Substitutions in an antibody Fv against a bacterial YopX domain-containing protein

The target, a YopX domain-containing protein: MFSIWIEAEEWAEGEWDIYDDNTDVIVMFEDGSKWVASFYTYKNIQTLAEKNRQTGECLHGKYFWGSDMLLVDECSRIRIEEVIEHLIIQGDFELLFDKCDERNLDE

The starting Fv: VH: QVQLQESGPGLVKPSQTLSLTCSFSGFSLSNALDKIGWIRQPSGKGLEWLAYIDSLGATRYNPSLKSRLTISKDTSKNQVSLKITSVTAADTAVYFCARFYTRRIEYWGQGTLVTVSS VL: DIQMTQSTSSLSASVGDRVTITCRASQRNDPSLAWYQQKPGKAVKLLIYYLDMLHSGVPSRFSGSGSGTDYTLTISSLQQEDFATYFCQQSGNGTYTFGQGTKLEIK

Here is the predicted structure of the unmutated complex.
Amino acid sequence: MFSIWIEAEEWAEGEWDIYDDNTDVIVMFEDGSKWVASFYTYKNIQTLAEKNRQTGECLHGKYFWGSDMLLVDECSRIRIEEVIEHLIIQGDFELLFDKCDERNLDE
Amino acid sequence: QVQLQESGPGLVKPSQTLSLTCSFSGFSLSNALDKIGWIRQPSGKGLEWLAYIDSLGATRYNPSLKSRLTISKDTSKNQVSLKITSVTAADTAVYFCARFYTRRIEYWGQGTLVTVSS
Amino acid sequence: DIQMTQSTSSLSASVGDRVTITCRASQRNDPSLAWYQQKPGKAVKLLIYYLDMLHSGVPSRFSGSGSGTDYTLTISSLQQEDFATYFCQQSGNGTYTFGQGTKLEIK
């Protein structure tokens, strides 16, 4: 059992395009562990490639590379949850998400 | 070992463009969660986030300053640059370069003082 | 836009004391809260992130807690090296905003 927090859901109204954007996602499990990855839409990769062709990043948009990165068709809560559930079932979740440090609570 | 070092002009005249460079080492800007960005602190005041750029070239800017800011990177030199146009005395501050990772500012440079004065 | 308020600008304490520094957000934005330590002439250090996660290399006497809009940093037994200025920070809305800082001074 897990819950998720999606950075883009906290953005100002109208700033988020679930079909052309990227967002960090925190996955929180019942044992208190937290795991993070970044989700990019396929369309957003195209948008970034065009921007980079003009501004020079990533050899003027000729390539992309990144760990802890997942590509999706949309960054909706429903789709992100579906992807995470699938990755857990496949046994791939821990290879693709970065685990946060330990909690330290005052007793 | 992660290192970030700011380089800047020290003194800038009003209405000019302030250019800052961050040289970094000890990590590669290749993780989608990694971002390099800038925070500033006017003397005796709080911290103000300016901008960051990620490994894919995606940028975010402080909305109150967005029209004056440009952040870019040159991965071949492990450098990130920030430009601030039309500076005033209000832009006098210590400028920090930092590694932003998974919504935290994990490592900070020592900062470089920039003074805007006629 | 999320405003972060640290109502106490300075606090006096002695070595060995238990110290609590507070921070209030203008709106709920769990779990993005972080705490930083700043000393003159030294790089700013991350202490706590995601509300209660202890950053690598930070002593276990530091802990974070809170919910909703009210957050605390606790130092369970103050050491000589802990006299510094402490800032809270929130990043839940895609921007980074900081409290004004609380300076911890030797009594």
């Amino acid at each position: 059992m897990f819950s998720i927090w999606i950075e883009a859901e906290e953005w100002a109204e109208g700033e988020w395009d679930i079909y052309d954007d990227n967002t960090d996602v925190i996955v929180m499990f019942e044992d208190g562990s937290k795991w993070v990855a970044s989700f990019y839409t396929y369309k957003n990769i195209q948008t970034l490639a065009e921007k980079n062709r003009q501004t020079g990043e990533c050899l003027h948009g000729k390539y992309f590379w990144g760990s802890d990165m997942l590509l999706v068709d949309e960054c909706s809560r429903i789709r992100i949850e579906e992807v995470i559930e699938h990755l857990i079932i496949q046994g791939d979740f821990e290879l693709l998400f970065d685990k946060c440090d330990e909690r330290n609570l005052d007793e | 070992q992660v290192q970030l070092q700011e380089s800047g002009p020290g003194l800038v005249k009003p209405s000019q463009t302030l250019s800052l460079t961050c040289s970094f080492s000890g990590f590669s800007l290749s993780n989608a969660l990694d971002k390099i960005g800038w925070i500033r602190q006017p003397s005796g005041k709080g911290l103000e986030w300016l901008a960051y750029i990620d490994s894919l070239g995606a940028t975010r800017y402080n909305p109150s300053l967005k029209s004056r800011l440009t952040i870019s990177k040159d991965t071949s030199k492990n450098q990130v640059s920030l430009k601030i146009t039309s500076v005033t005395a209000a832009d006098t501050a210590v400028y920090f370069c930092a590694r932003f990772y998974t919504r935290r500012i994990e490592y900070w440079g020592q900062g470089t003082l920039v003074t805007v004065s006629s | 836009d999320i405003q972060m308020t640290q109502s106490t600008s300075s606090l006096s304490a002695s070595v060995g004391d238990r110290v609590t520094i507070t921070c209030r957000a203008s709106q709920r934005n769990d779990p993005s809260l972080a705490w930083y330590q700043q000393k003159p002439g030294k790089a700013v250090k991350l202490l706590i992130y995601y509300l209660d996660m202890l950053h690598s290399g930070v002593p276990s006497r530091f802990s974070g807690s809170g919910s909703g809009t009210d957050y605390t940093l606790t130092i369970s037994s103050l050491q000589q090296e802990d006299f510094a200025t402490y800032f809270c920070q929130q990043s839940g809305n895609g921007t980074y905003t900081f409290g004004q800082g609380t300076k911890l001074e030797i009594k």

In the starting model, VH CDR1 and CDR2 covered a largely hydrophobic target surface around Val36, Tyr40, Phe64 and Met69, with hydrogen bonds to Ser67 and Asp68. VH CDR3 reached Trp5, Glu7 and Asp98, while VL met Trp5, Ile26, Lys34 and Cys100. All structures were predicted, and effects on binding were computed from their interfaces rather than measured. Binder residues are labelled VH or VL, and unlabelled residues belong to the target. Numbering is sequential along each chain. Each mutant was compared with the parent sequence, meaning the best design up to that point.

With VH L33H + VL Y49F in place, the binder was predicted to roughly match the parent sequence. VH His33 gave up the leucine's contact with Ala37 but formed hydrogen bonds to Ser38 and Asp98. VL Phe49 lost the tyrosine's contact with Cys100 and its hydrogen bond to the Asp101 backbone. Gains and losses may have cancelled, and neither substitution was kept.

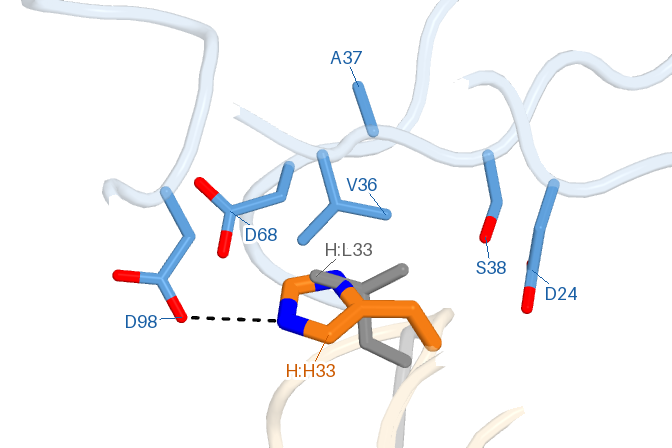
VH L33H near target Val36, Ser38, Asp68 and Asp98, with the old side chain gray, the new one orange and target residues blue. Here and below, any dashes link polar atoms that lie close in one sampled model; a bond that most other predictions lack is treated as absent in the text.

The VH Y52L mutant had about the same predicted affinity as the parent sequence and was set aside. The tyrosine had only grazed Glu7 and the leucine made no lasting contact, so there was apparently little to lose in this background.

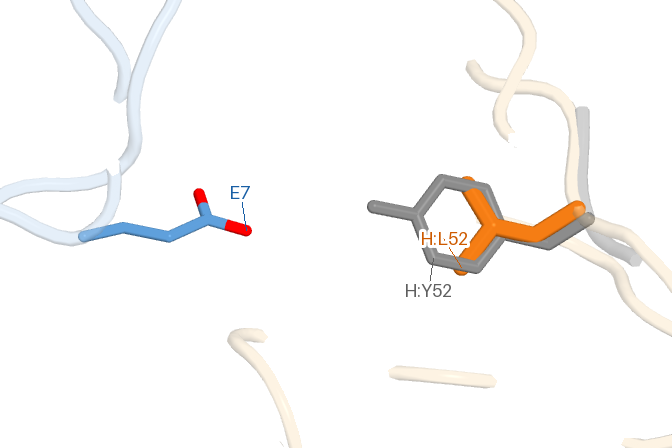
VH Y52L beside target Glu7.

Binding was modelled for VH R103V, which helped greatly. The arginine had rested against Trp5 and formed a salt bridge with Glu7. Valine kept only the Trp5 contact, while VH Tyr52 gained a hydrogen bond to Glu7, VH Ala32 reached Tyr40 and VH Leu33 reached Asp24. Although some contacts with Asn52 and Glu57 lapsed, a shorter side chain may have let the loops sit better. This mutant became the parent sequence.

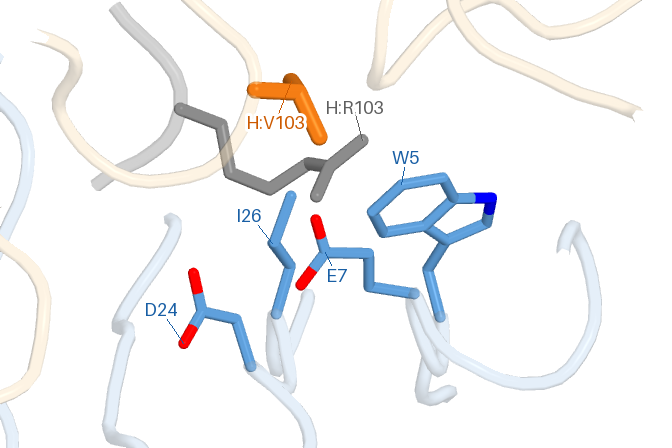
VH R103V among target Trp5, Glu7, Asp24 and Ile26.

In the presence of VL S91L, predicted binding was enhanced. The serine had scarcely reached Trp5 and Glu10, whereas leucine lay against Glu10 and Trp11. It probably filled spare room beside the indole ring, a good partner for an aliphatic side chain. The substitution was carried forward.

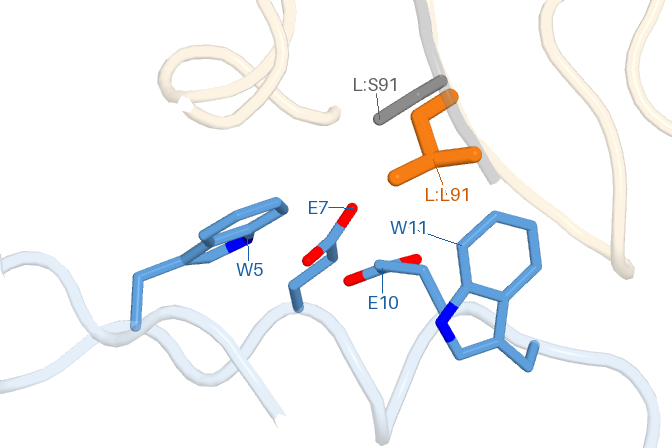
VL S91L with target Trp5, Glu7, Glu10 and Trp11.

The computed result for VH V103N was essentially no change, so valine stayed. Asparagine retained the Trp5 contact and added Ile26, and VH Thr102 gained a hydrogen bond to Asp24. Since polar and nonpolar residues served equally, the earlier gain over arginine more likely reflected reduced size or charge than hydrophobicity.

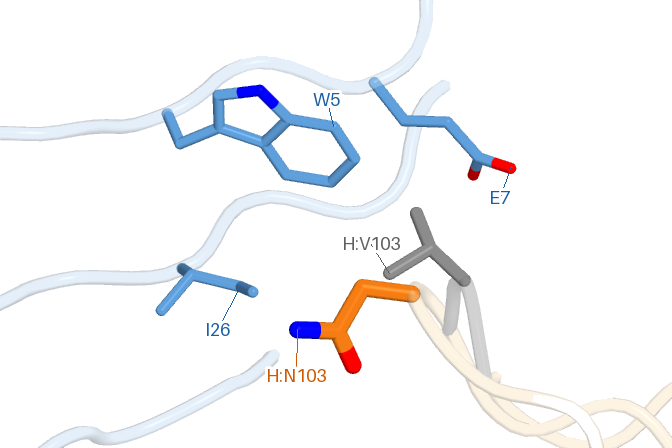
VH V103N near target Trp5, Glu7 and Ile26.

VH A58F underperformed the parent sequence in the predictions and was dropped. Phenylalanine preserved the alanine's contact with Leu48 and reached Asn22, but VH Arg60 and VH Lys66 lost their polar links to Glu15. The ring may have displaced neighbours that were worth more than its added contact.

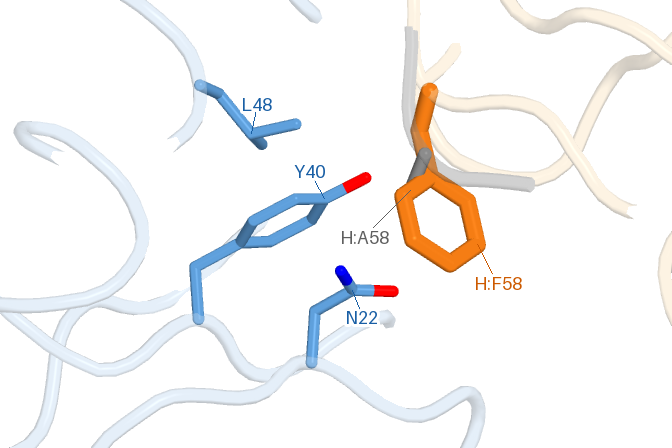
VH A58F with target Asn22, Tyr40 and Leu48.

With VH Y101P in place, the binder was expected to bind about as well as the parent sequence, which was retained. Proline lost the tyrosine's contact with Val36 and its hydrogen bond to Asp98. Either these mattered little, or new contacts, including VH Thr102 with Asp24 and VL Tyr50 with Val36, made up for them.

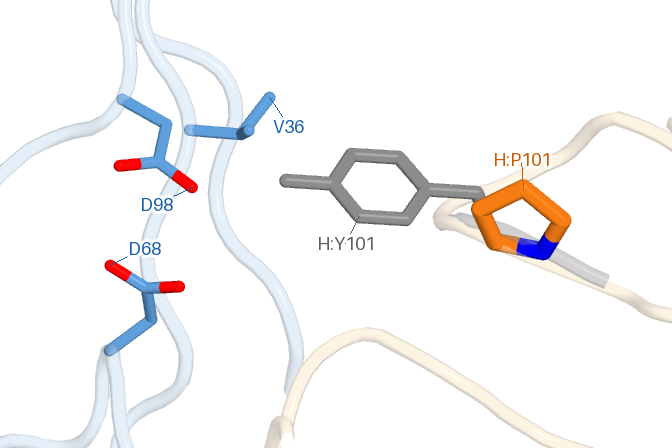
VH Y101P near target Val36, Asp68 and Asp98.

For the VL L91W mutant, predicted affinity decreased, and leucine was kept. Tryptophan added Trp5 and Glu7 to the leucine's partners, yet VH Trp49 and VH Tyr52 both lost contact with Trp11. Taken with the serine result, this suggested a space that rewarded filling only up to a moderate size.

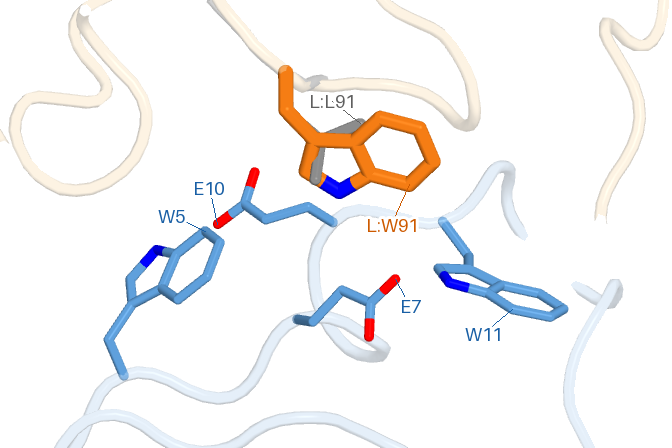
VL L91W among target Trp5, Glu7, Glu10 and Trp11.

Binding was computed for VH L56D + VH R60N, which hurt it severely. VH Leu56 had nestled among Tyr40, Phe64 and Met69. Aspartate lost Met69 and, despite hydrogen bonds to Tyr40 and Asn52, put a charge in nonpolar surroundings, where shedding water is costly. VH Asn60 only brushed Trp11 and lacked the arginine's salt bridge to Asp21 and hydrogen bond to the Glu15 backbone. Either substitution could have driven the loss, and both were discarded.

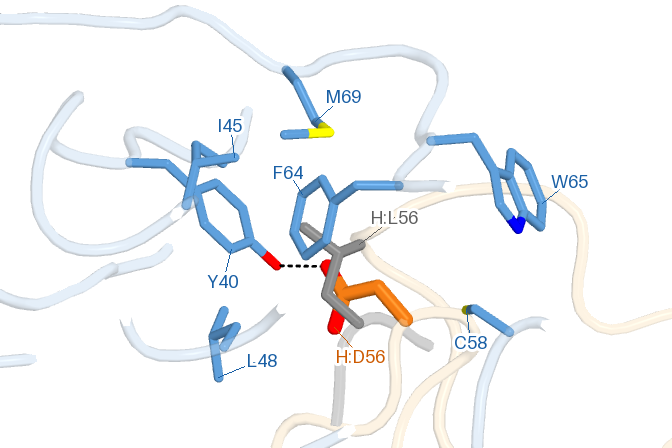
VH L56D with target Tyr40, Leu48, Phe64 and Met69.

In the presence of VH Y101W + VL P31N, modelled binding appeared unaffected. VH Trp101 lost the hydrogen bond to Asp98 and sat only loosely by Val36. VL Asn31 kept the proline's contact with Trp5 and added Met28. The pair was not adopted, but it again suggested that VH Tyr101 was replaceable.

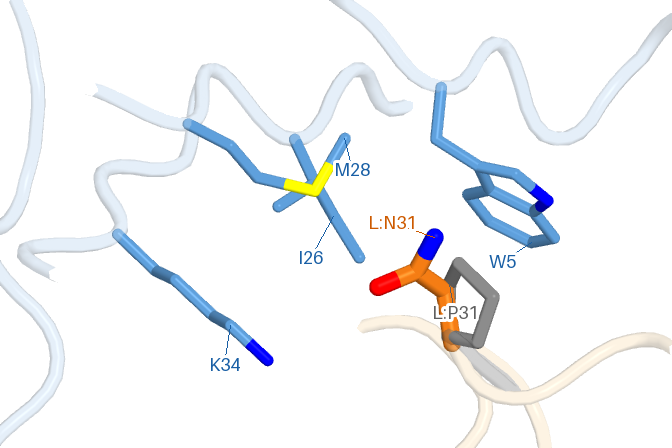
VL P31N near target Trp5, Ile26, Met28 and Lys34.

The prediction for VH R60F was a loss of binding, so arginine remained. Phenylalanine still lay against Trp11 and also met Asn22, but it could neither pair with Asp21 nor donate a hydrogen bond to the Glu15 backbone. This single substitution implied that the arginine's charged tip mattered beyond simple contact with Trp11.

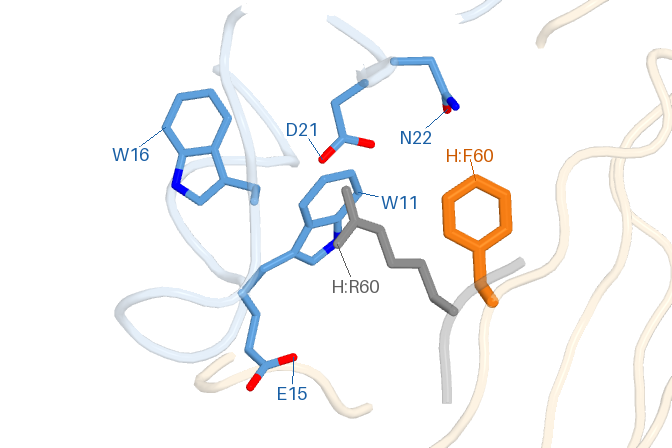
VH R60F with target Trp11, Glu15, Asp21 and Asn22.

VH G57W stood about level with the parent sequence in predicted binding and was not kept. The backbone hydrogen bond to Lys51 survived, and the new ring touched Asn52, Glu57 and Cys58. However, VH Lys73 and VH Thr75 lost polar links to Glu57, and VH Asn31 lost its bond to Ser67, plausibly offsetting the added surface.

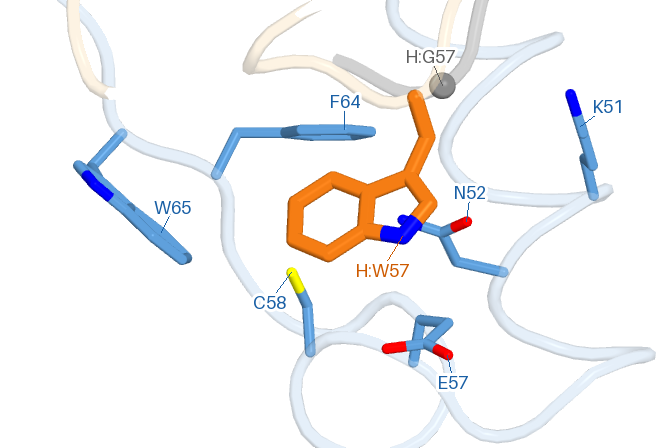
VH G57W beside target Lys51, Asn52, Glu57 and Cys58.

With VH K35R + VL P31N in place, the binder was predicted to underperform the parent sequence, and the pair was rejected. VH Arg35 preserved the lysine's salt bridge to Asp24, and VL Asn31 touched Ile26 as well as Trp5. Elsewhere, VH Arg60 lost its bond to Glu15 and VH Tyr101 left Val36. The bulkier arginine was a possible cause, but it was not tested alone and the local contacts did not explain the decline.

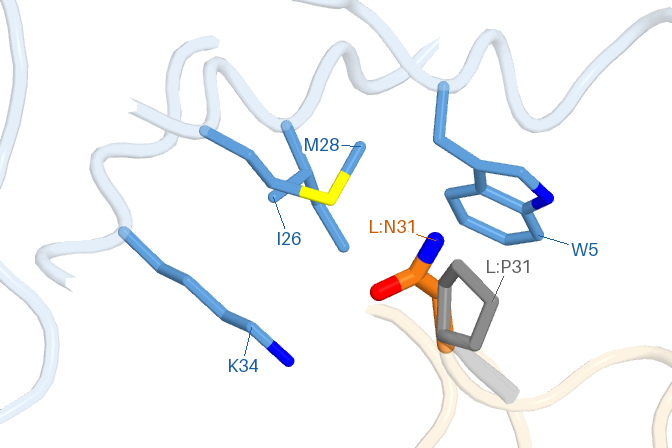
VL P31N among target Trp5, Ile26, Met28 and Lys34.

For the VH N31S + VH S55L mutant, predicted affinity increased. VH Ser31 kept a hydrogen bond to Asp68 but lost the asparagine's bond to Ser67, which instead gained one from the VH Ser30 backbone. VH Leu55 lightly touched Trp65 and Gly66, where serine had made no stable contact. A better loop fit or a little nonpolar cover may have helped, though the two effects could not be separated. Both substitutions entered the parent sequence.

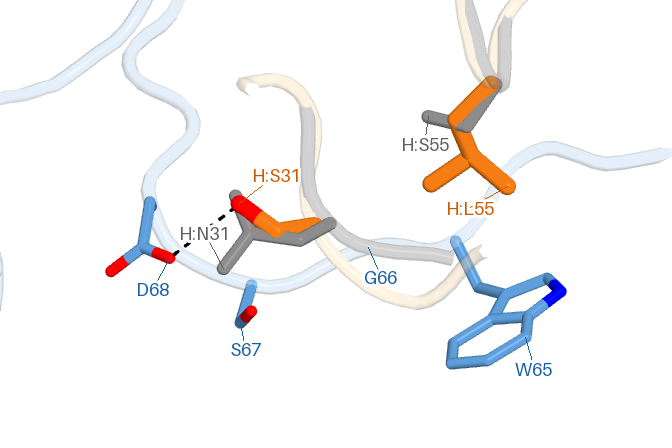
VH N31S + VH S55L with target Trp65, Gly66, Ser67 and Asp68.

Binding was modelled for VL H55Y + VL Y96L, which neither helped nor hurt appreciably. VL Tyr55 reached Leu105, where histidine had found no regular partner, and VL Leu96 stayed at the fringe of Trp11, much like the tyrosine before it. The loss of contacts between VH Val103 and Trp5 and between VL Tyr49 and Cys100 may have balanced the addition. The parent sequence was unchanged.

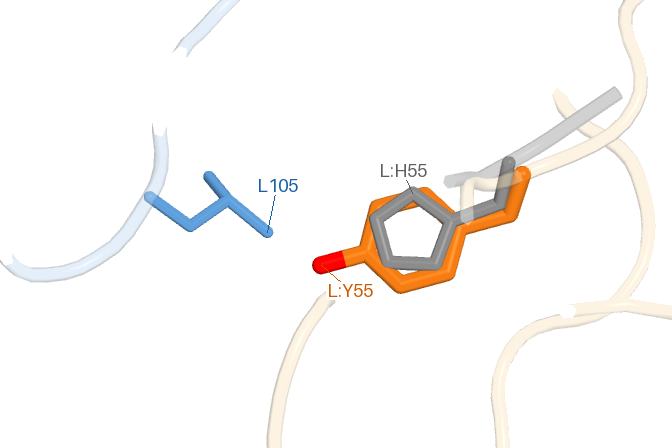
VL H55Y beside target Leu105.

In the presence of VL P31N + VL Y96L, predicted binding was about the same, and neither was retained. VL Asn31 extended from Trp5 to Ile26 and Met28 and formed a hydrogen bond to Lys34. VL Leu96 fell out of contact, while VH Tyr52 left Trp11 and VH Val103 left Trp5. Once more, local gains seemed to be paid for elsewhere.

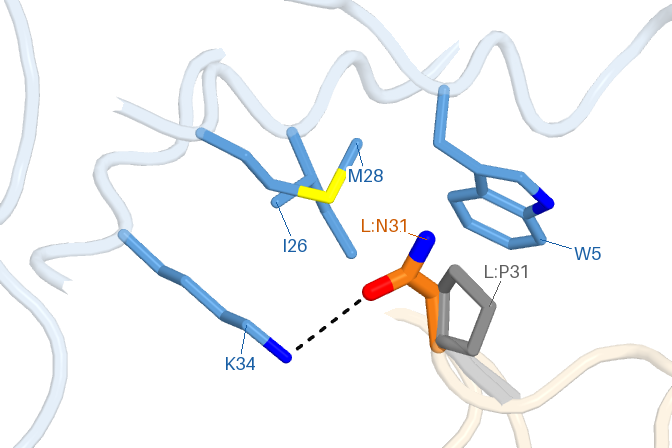
VL P31N with target Trp5, Ile26, Met28 and Lys34.

The best design combined VH N31S + VH S55L + VH R103V + VL S91L. It was predicted to bind far better than the starting Fv, and its interface was modelled with confidence.

Its sequence: VH: QVQLQESGPGLVKPSQTLSLTCSFSGFSLSSALDKIGWIRQPSGKGLEWLAYIDLLGATRYNPSLKSRLTISKDTSKNQVSLKITSVTAADTAVYFCARFYTVRIEYWGQGTLVTVSS VL: DIQMTQSTSSLSASVGDRVTITCRASQRNDPSLAWYQQKPGKAVKLLIYYLDMLHSGVPSRFSGSGSGTDYTLTISSLQQEDFATYFCQQLGNGTYTFGQGTKLEIK

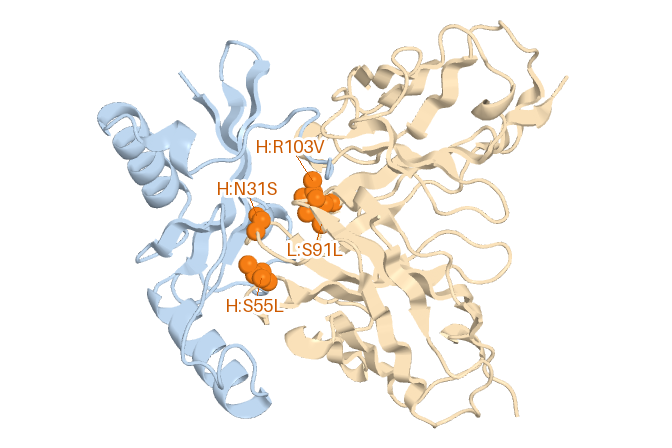
The whole final complex, with the target pale blue, the binder pale orange and side chains that differ from the start as orange spheres.

Overall, the predictions favored a compact residue, valine or asparagine, at VH 103 beside Trp5, and a medium-sized aliphatic one at VL 91 beside Glu10 and Trp11. They also favored arginine at VH 60 spanning Trp11 and Asp21, and the pairing of VH Ser31 with VH Leu55 by the loop from Trp65 to Asp68. The preferred interface retained VH Leu56 among Tyr40, Phe64 and Met69, VH Leu33 against Val36, and VH Lys35 opposite Asp24, whereas VH 57 and VH 101 tolerated very different side chains. The models argued against arginine at VH 103 and large aromatic rings at VH 58, VH 60 and VL 91. On the weaker evidence of paired substitutions, they also discouraged aspartate at VH 56 and arginine at VH 35.